The starting design is a 67-residue minibinder with three helices, modelled against a DUF1273 domain-containing protein from Bacillota. All structures and binding effects described here come from calculation, and none has been measured.

The target sequence is: MSSCALTGHRELRRDFSEDLLEKQLEDLIENGTDTFYCGMAVGFDLVCAKILLRCKERYPLKLIACIPHPNQSERFSAYWKKEYEECVAKADERVIVSKEYTDGCMQKRNRYMVDHADFVFAYLFSETGGTAATVRYAKQKGKPIRYYGQPYMPFYN

The binder starts as: NEAAERLRAWIRFTREWVARQVEAAGGDPAKLRALFELADRFERKNPERGEALRRIIEEEIERRRRQ

Backbone model:
């Protein structure tokens, strides 16, 4: 199966478009992506998860929730905690990479996703932070990367 | 090879998905037509998966007629 690791900032800039994101995710699906690994974080991750759960009604795909520790949503706002709980409950699979919070559990989760995916789809506008670190890791592992906001381009072999 | 294994795995997963879609359609022509339109969309970008999806839909509809 062809698989994608989703990574992106918690902050969604003013020009962020869910309509564009949905179109890009549908393009990935129609080009053969059938499995999505999602870190379930506030922002980009949970917006992707909501879109993909709607897409599951129209496309054969799997959503895999990759959770750093069981209490990931403890400090989420009420809005994001509700979104998180609904998305995790509806995901096809759940992977919890640490039994409890540890320093580095978020990075461990991000690396798990990159290691198990064929490529990465990234919402990246900053050179610092967890998303930037995940993209650097993906490049080090030779994983192709596609970016939110850029047109679809076939991977060269 | 790996590409063939990936396609076979996707076919197995997709048969289960299509079975649920056809069952939920309950014979509604519009819902069944939407499944074939999905196969058309796949075919434009991924011909092997589009062809496979179409075959799976046809087989599931036929299977249910025999019941």

Helix 1 of the binder lies along a target loop, with Trp10, Phe13, Thr14 and Trp17 gathered around the target's Pro60, while its Arg6 forms a salt bridge with the target's Asp118. From helix 2, Leu38 and Phe42 rest on the target's Tyr59. The binder's Arg41, Lys45, Asn46 and Arg49 meet a more polar stretch of the target, from Asp27 to Asp34.

Each variant makes replacements in the incumbent, the best design so far, and is compared with it.

## Variant 1: F13M and I61L

With F13M in helix 1 and I61L in helix 3, predicted binding is stronger. Met13 keeps the phenylalanine's packing on the target's Pro60 and Leu61 but lets go of Lys62. The binder's own residue 61 has no lasting target contact in either form. A flexible methionine may fit the loop more comfortably, though the gain could come from either replacement. Both are carried forward.

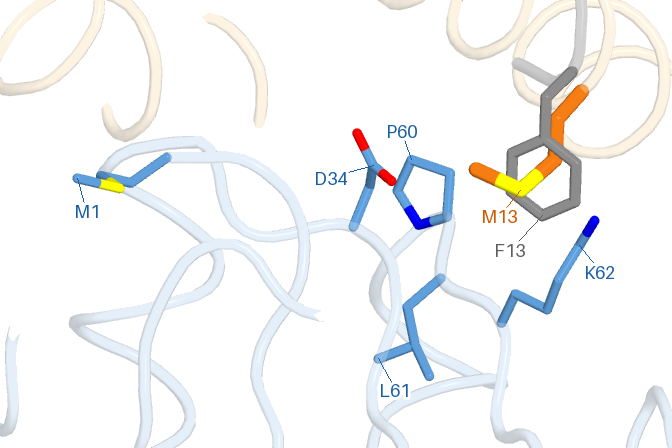
F13M near the target's Pro60, Leu61 and Lys62, with the old side chain gray, the new one orange and target residues blue. Only one of the repeated predictions is pictured each time, with dashes for its possible hydrogen bonds; a bond that most other predictions lack is treated as absent in the text.

## Variant 2: W17F and K45M

Pairing W17F in helix 1 with K45M in helix 2 is strongly disfavored by the calculation, which finds no reliable placement for the binder. Trp17 hydrogen-bonds to the backbone of the target's Lys56 and Tyr59, and Lys45 forms salt bridges with its Asp27 and Glu30. Phenylalanine lacks the ring NH and methionine lacks the charge, so either loss could be responsible.

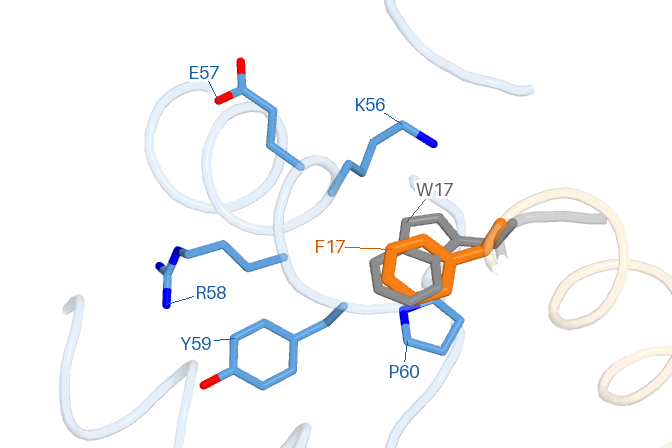
W17F beside the target's Lys56 through Pro60.

## Variant 3: M13H and R41W

M13H in helix 1 and R41W in helix 2 make the design much less likely to bind, by the model. The binder docks differently. Residue 13 leaves the target's Pro60 and Leu61 for Arg58, and residue 41 gives up its salt bridge with Glu30 to meet Lys62, Asp92 and Glu93. Losing a greasy contact, a charge pair or both may undo the original arrangement.

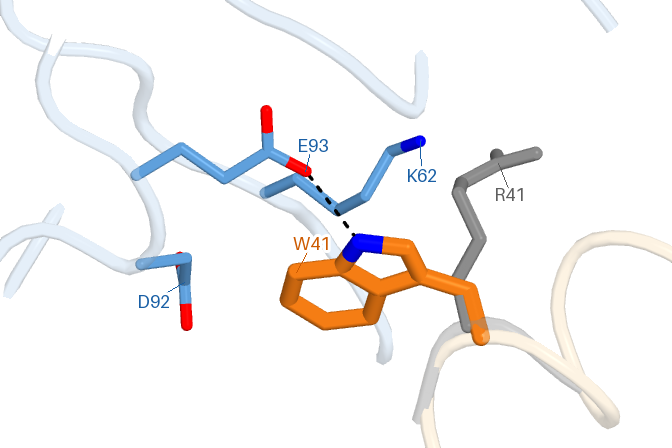
R41W with the target's Lys62, Asp92 and Glu93, the old binder laid onto the new pose.

## Variant 4: Q21M

Q21M, in helix 1, is predicted to be harmful. Glutamine and methionine both just graze the target's Glu57, so the contacts offer no explanation. The incumbent keeps Gln21.

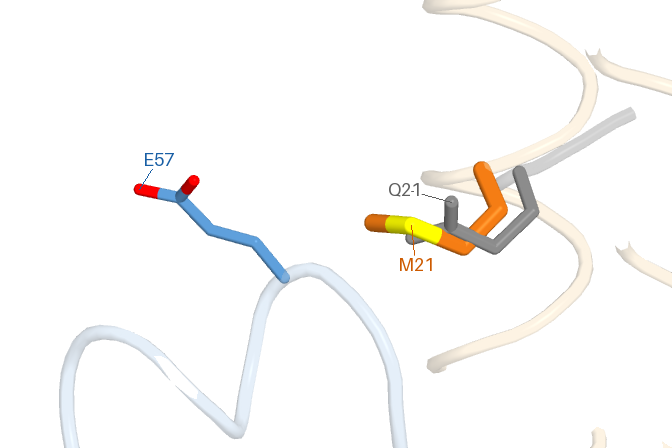
Q21M near the target's Glu57.

## Variant 5: I11L

The calculation favors I11L, also in helix 1. Neither side chain holds a contact with the target, but the surroundings adjust. The binder's Trp10 now packs on the target's Met1, Phe42 shifts from Ile29 and Glu30 toward Pro60, and Lys45 loses its salt bridge with Asp27. The binder's Arg20 also nears the target's like-charged Lys56.

Leucine generally suits helices better than β-branched isoleucine, so the benefit may come through the binder's own structure. This variant becomes the incumbent.

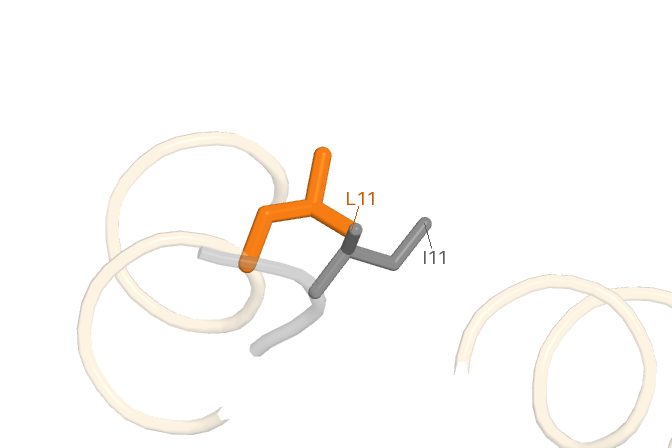
I11L, with no target residue close enough to draw.

## Variant 6: L7N and K45R

Predicted binding is far weaker with L7N in helix 1 and K45R in helix 2. Leu7 packs on the target's Met1, whereas Asn7 finds no regular partner, and the binder's Trp10 loses Met1 too. Arg45 trades the lysine's hydrogen bond with the target's Asn31 for a salt bridge with Asp27. Lost hydrophobic packing is a plausible cause, but the two replacements cannot be separated.

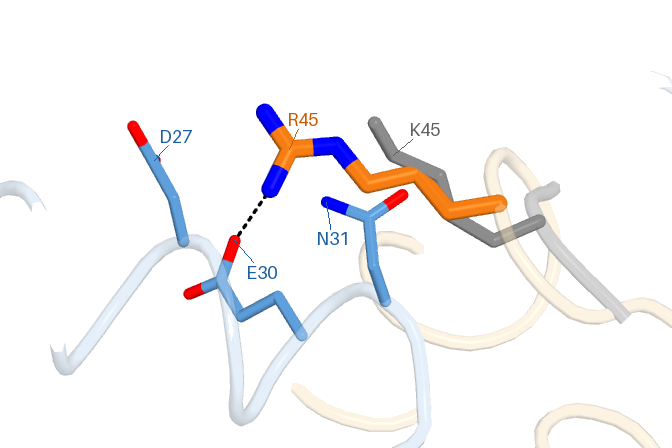
K45R with the target's Asp27, Glu30 and Asn31.

## Variant 7: R49K

R49K, in helix 3, is predicted to be very harmful. In the incumbent, Arg49 rests on the target's Gly32 and hydrogen-bonds to the backbone of Ile29 and Glu30, at the end of a target helix. Lys49 instead reaches Met1, the Gly32 backbone and Asp34, where it forms a salt bridge.

The charge is unchanged, which suggests that shape matters. Arginine's broad guanidinium group can span neighboring backbone carbonyls in a way that lysine's single amine cannot easily copy.

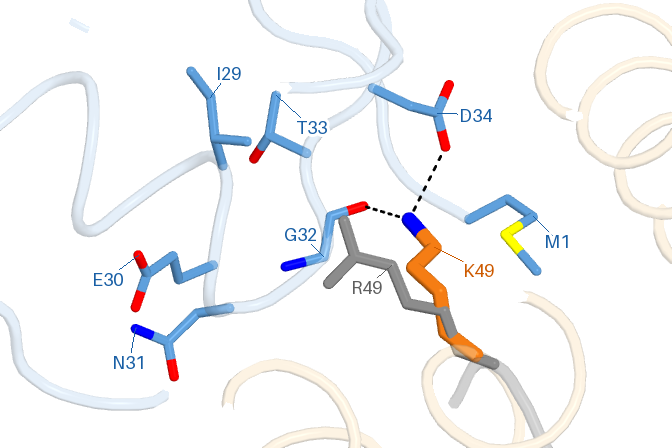
R49K beside the target's Met1 and Ile29 through Asp34.

## Variant 8: L38Q and R49K

When L38Q in helix 2 accompanies R49K, the model again rates binding as much less likely. Residue 38 moves from the target's Tyr59 to Arg58, and Lys49 once more swaps the Ile29 and Glu30 backbone for Gly32 and Asp34. Since R49K alone is already costly, the effect of Gln38 remains unclear, beyond offering no rescue.

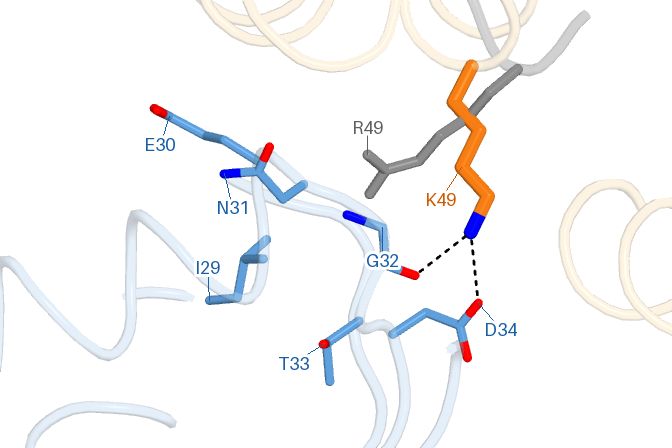
R49K with the target's Ile29 through Asp34.

## Variant 9: R6Y

The calculation heavily disfavors R6Y, early in helix 1, and yields no trustworthy complex. Arg6 makes a salt bridge with the target's Asp118, which neutral tyrosine cannot reproduce. That charge pair may help hold this end of the helix in place.

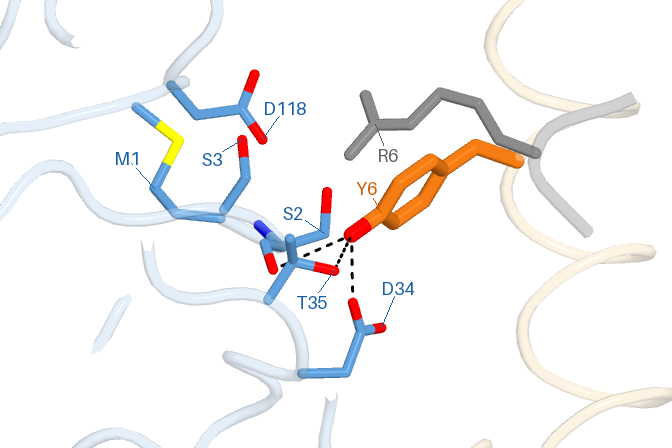
R6Y near the target's Met1, Ser2, Ser3 and Asp118.

## Variant 10: M13W

M13W, in helix 1, makes predicted binding much weaker. Met13 lies against the target's Pro60, Leu61 and Lys62, but with tryptophan there the binder's position becomes uncertain. A site that accommodates methionine or phenylalanine may lack room for the larger double ring.

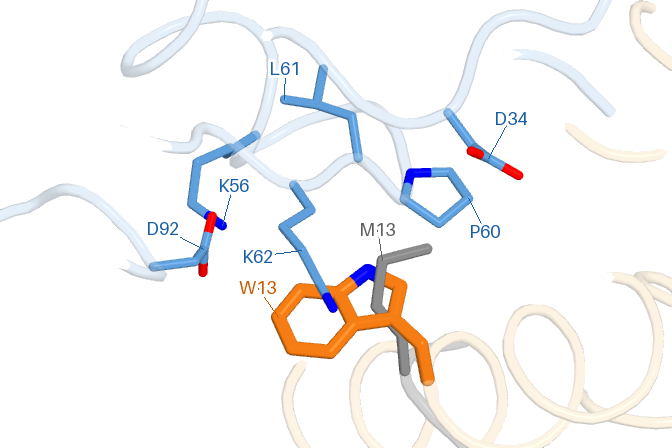
M13W near the target's Asp34, Pro60, Leu61 and Lys62.

## Variant 11: R49H

Replacing the helix 3 arginine through R49H is predicted to do substantial harm. His49 packs on the target's Met1 and bonds to its backbone, abandoning Ile29, Glu30 and Gly32. Histidine is shorter and mostly uncharged. As with lysine, a new partner apparently cannot make up for the backbone bonds that arginine provides.

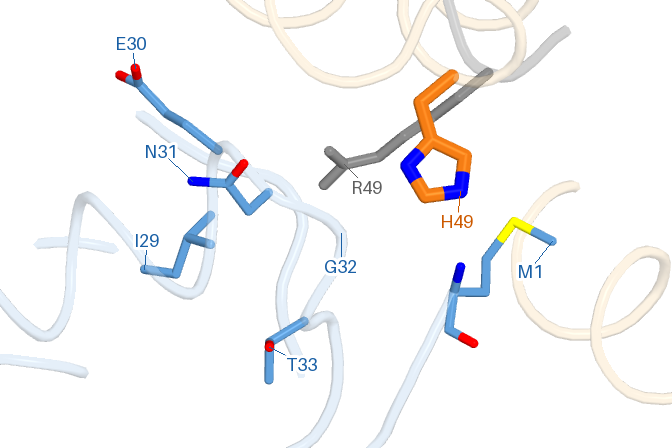
R49H with the target's Met1 and Ile29 through Thr33.

## Variant 12: F42Q

With F42Q in helix 2, the design is far less likely to bind, by the model. Phe42 packs on the target's Tyr59 and Pro60, while Gln42 turns to hydrogen-bond with Glu30. The binder's Arg49 also loses its hold on the Ile29 and Glu30 backbone. The ring probably both covers a hydrophobic patch and helps position its neighbors.

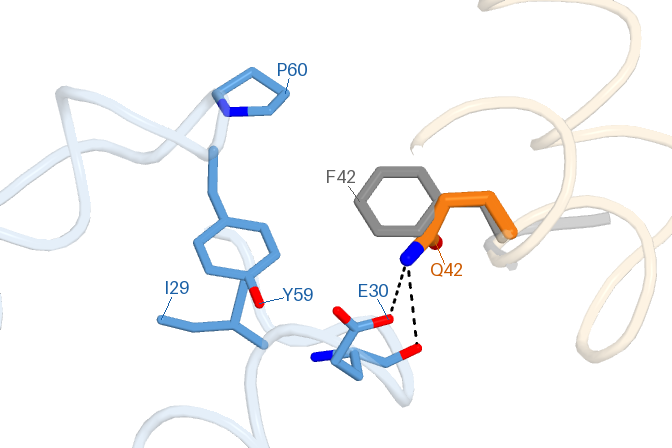
F42Q among the target's Ile29, Glu30, Tyr59 and Pro60.

## Variant 13: E51K

E51K, in helix 3, is predicted to be helpful. Neither residue keeps in touch with the target, so contacts do not account for the gain. The charge reversal might suit the acidic residues around the site, or alter interactions within the binder. Lys51 joins the incumbent.

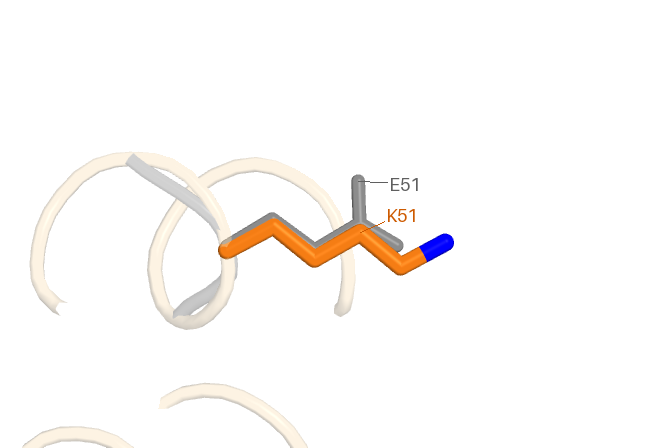
E51K, with no target residue within drawing range.

## Variant 14: Q21F

Q21F, in helix 1, leaves predicted binding about the same. Gln21 brushes the target's Lys56 and Glu57, and Phe21 brushes only Glu57. Such marginal contact does not explain why phenylalanine is tolerated where methionine is not. The incumbent stays as it is.

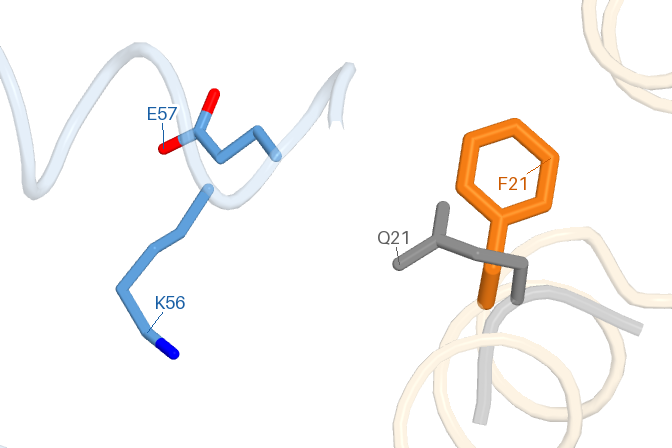
Q21F near the target's Lys56 and Glu57.

## Variant 15: M13W

Tried in the incumbent that now carries Lys51, M13W is sharply disfavored by the calculation. This time the binder can be placed, and Trp13 lies on the target's Asp34 and Lys62, away from the Pro60 and Leu61 that Met13 covers. That supports the idea that tryptophan is too bulky for the methionine's spot.

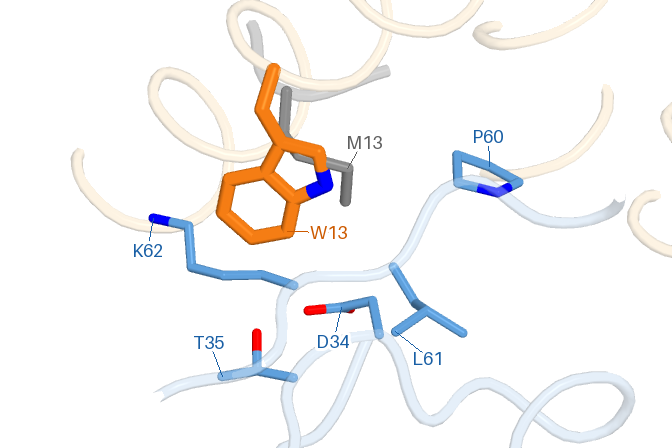
M13W with the target's Asp34, Thr35, Pro60, Leu61 and Lys62.

## Variant 16: R6E

Predicted binding becomes far weaker with R6E in helix 1. Glu6 hydrogen-bonds to the target's Ser2, but puts a negative charge beside Asp118 where there was a salt bridge. The binder's Leu7 and Trp10 also come off the target's Met1. Together with the tyrosine result, this points to a need for positive charge here.

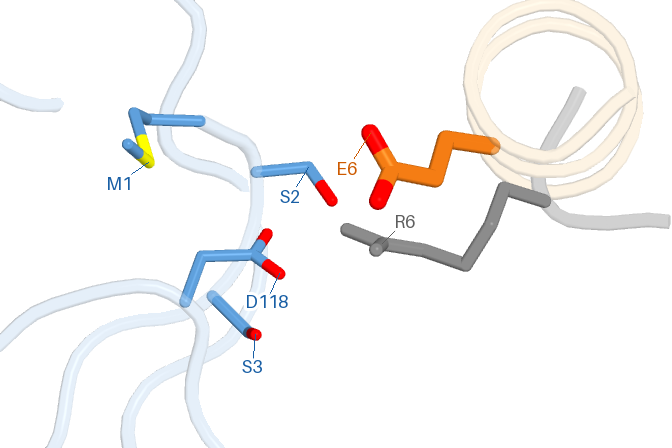
R6E beside the target's Met1, Ser2, Ser3 and Asp118.

## Variant 17: W17A

W17A, in helix 1, is predicted to be severely harmful, leaving no dependable docking. Alanine's methyl group can replace neither the tryptophan's packing on the target's Arg58, Tyr59 and Pro60 nor its hydrogen bonding to the Lys56 and Tyr59 backbone. This single replacement marks Trp17 as a likely anchor, without showing which role matters more.

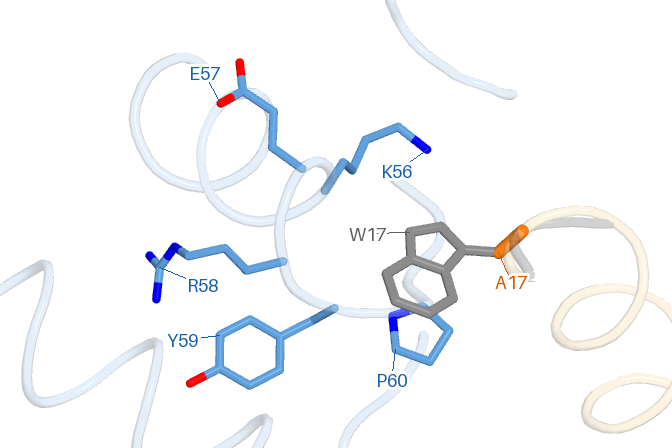
W17A with the target's Lys56 through Pro60, the variant laid onto the earlier design's pose.

## Variant 18: F42Y

The calculation disfavors F42Y in helix 2. Tyr42 keeps the packing on the target's Tyr59 and Pro60 and adds Ile29 and Glu30, while the binder's Lys45 gains salt bridges with Asp27 and Glu30. However, its Leu7 and Trp10 lose the target's Met1. The hydroxyl may nudge the binder out of place, with the retained ring perhaps explaining why the penalty is milder than for glutamine.

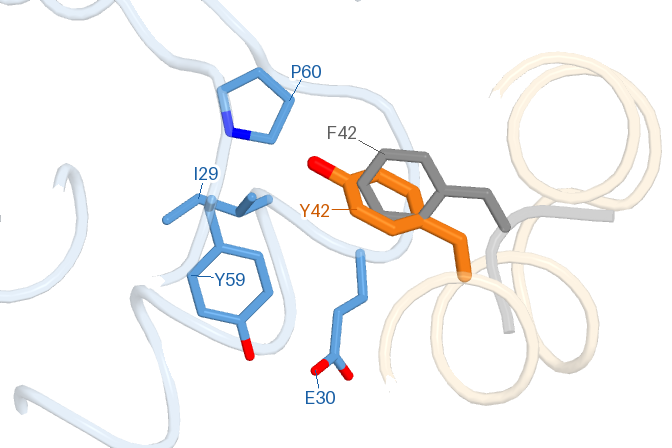
F42Y among the target's Ile29, Glu30, Tyr59 and Pro60.

## The resulting design

The best design overall is variant 13, carrying I11L, F13M, E51K and I61L: NEAAERLRAWLRMTREWVARQVEAAGGDPAKLRALFELADRFERKNPERGKALRRIIEEELERRRRQ

Its predicted binding is far stronger than that of the start, and its interface is modelled with confidence. Of the replaced positions, only Met13 steadily touches the target.

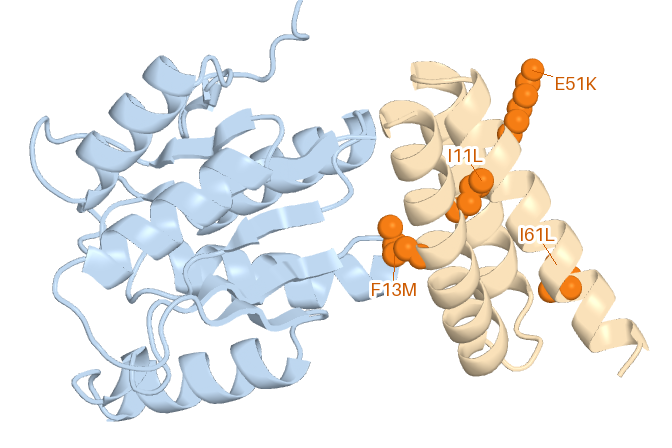
The whole final complex, with the target pale blue, the binder pale orange and side chains that differ from the start as orange spheres.

## What this target wants

The predictions favor hydrophobic cover for the target's Tyr59, Pro60 and Leu61. On the binder, that means tryptophan at 17, which also bonds to the loop's backbone, phenylalanine at 42, and a moderately sized nonpolar residue such as methionine at 13.

Around that core, they favor arginine at binder position 6, facing the target's Asp118, and at 49, facing the backbone of Ile29 and Glu30. The binder's Leu7, Leu38, Arg41 and Lys45 also contribute contacts, but are only replaced in pairs, so their individual importance is uncertain. Away from the interface, leucine at 11 and lysine at 51 are favored.

The calculations argue against shrinking binder residue 17, putting tryptophan at 13 or methionine at 21, adding polar groups at 42, and removing the positive charge at 6. At 49, even lysine is a poor stand-in. New hydrogen bonds and salt bridges turn up in several disfavored variants, so they appear to be worth little when they displace the contacts that seat the binder.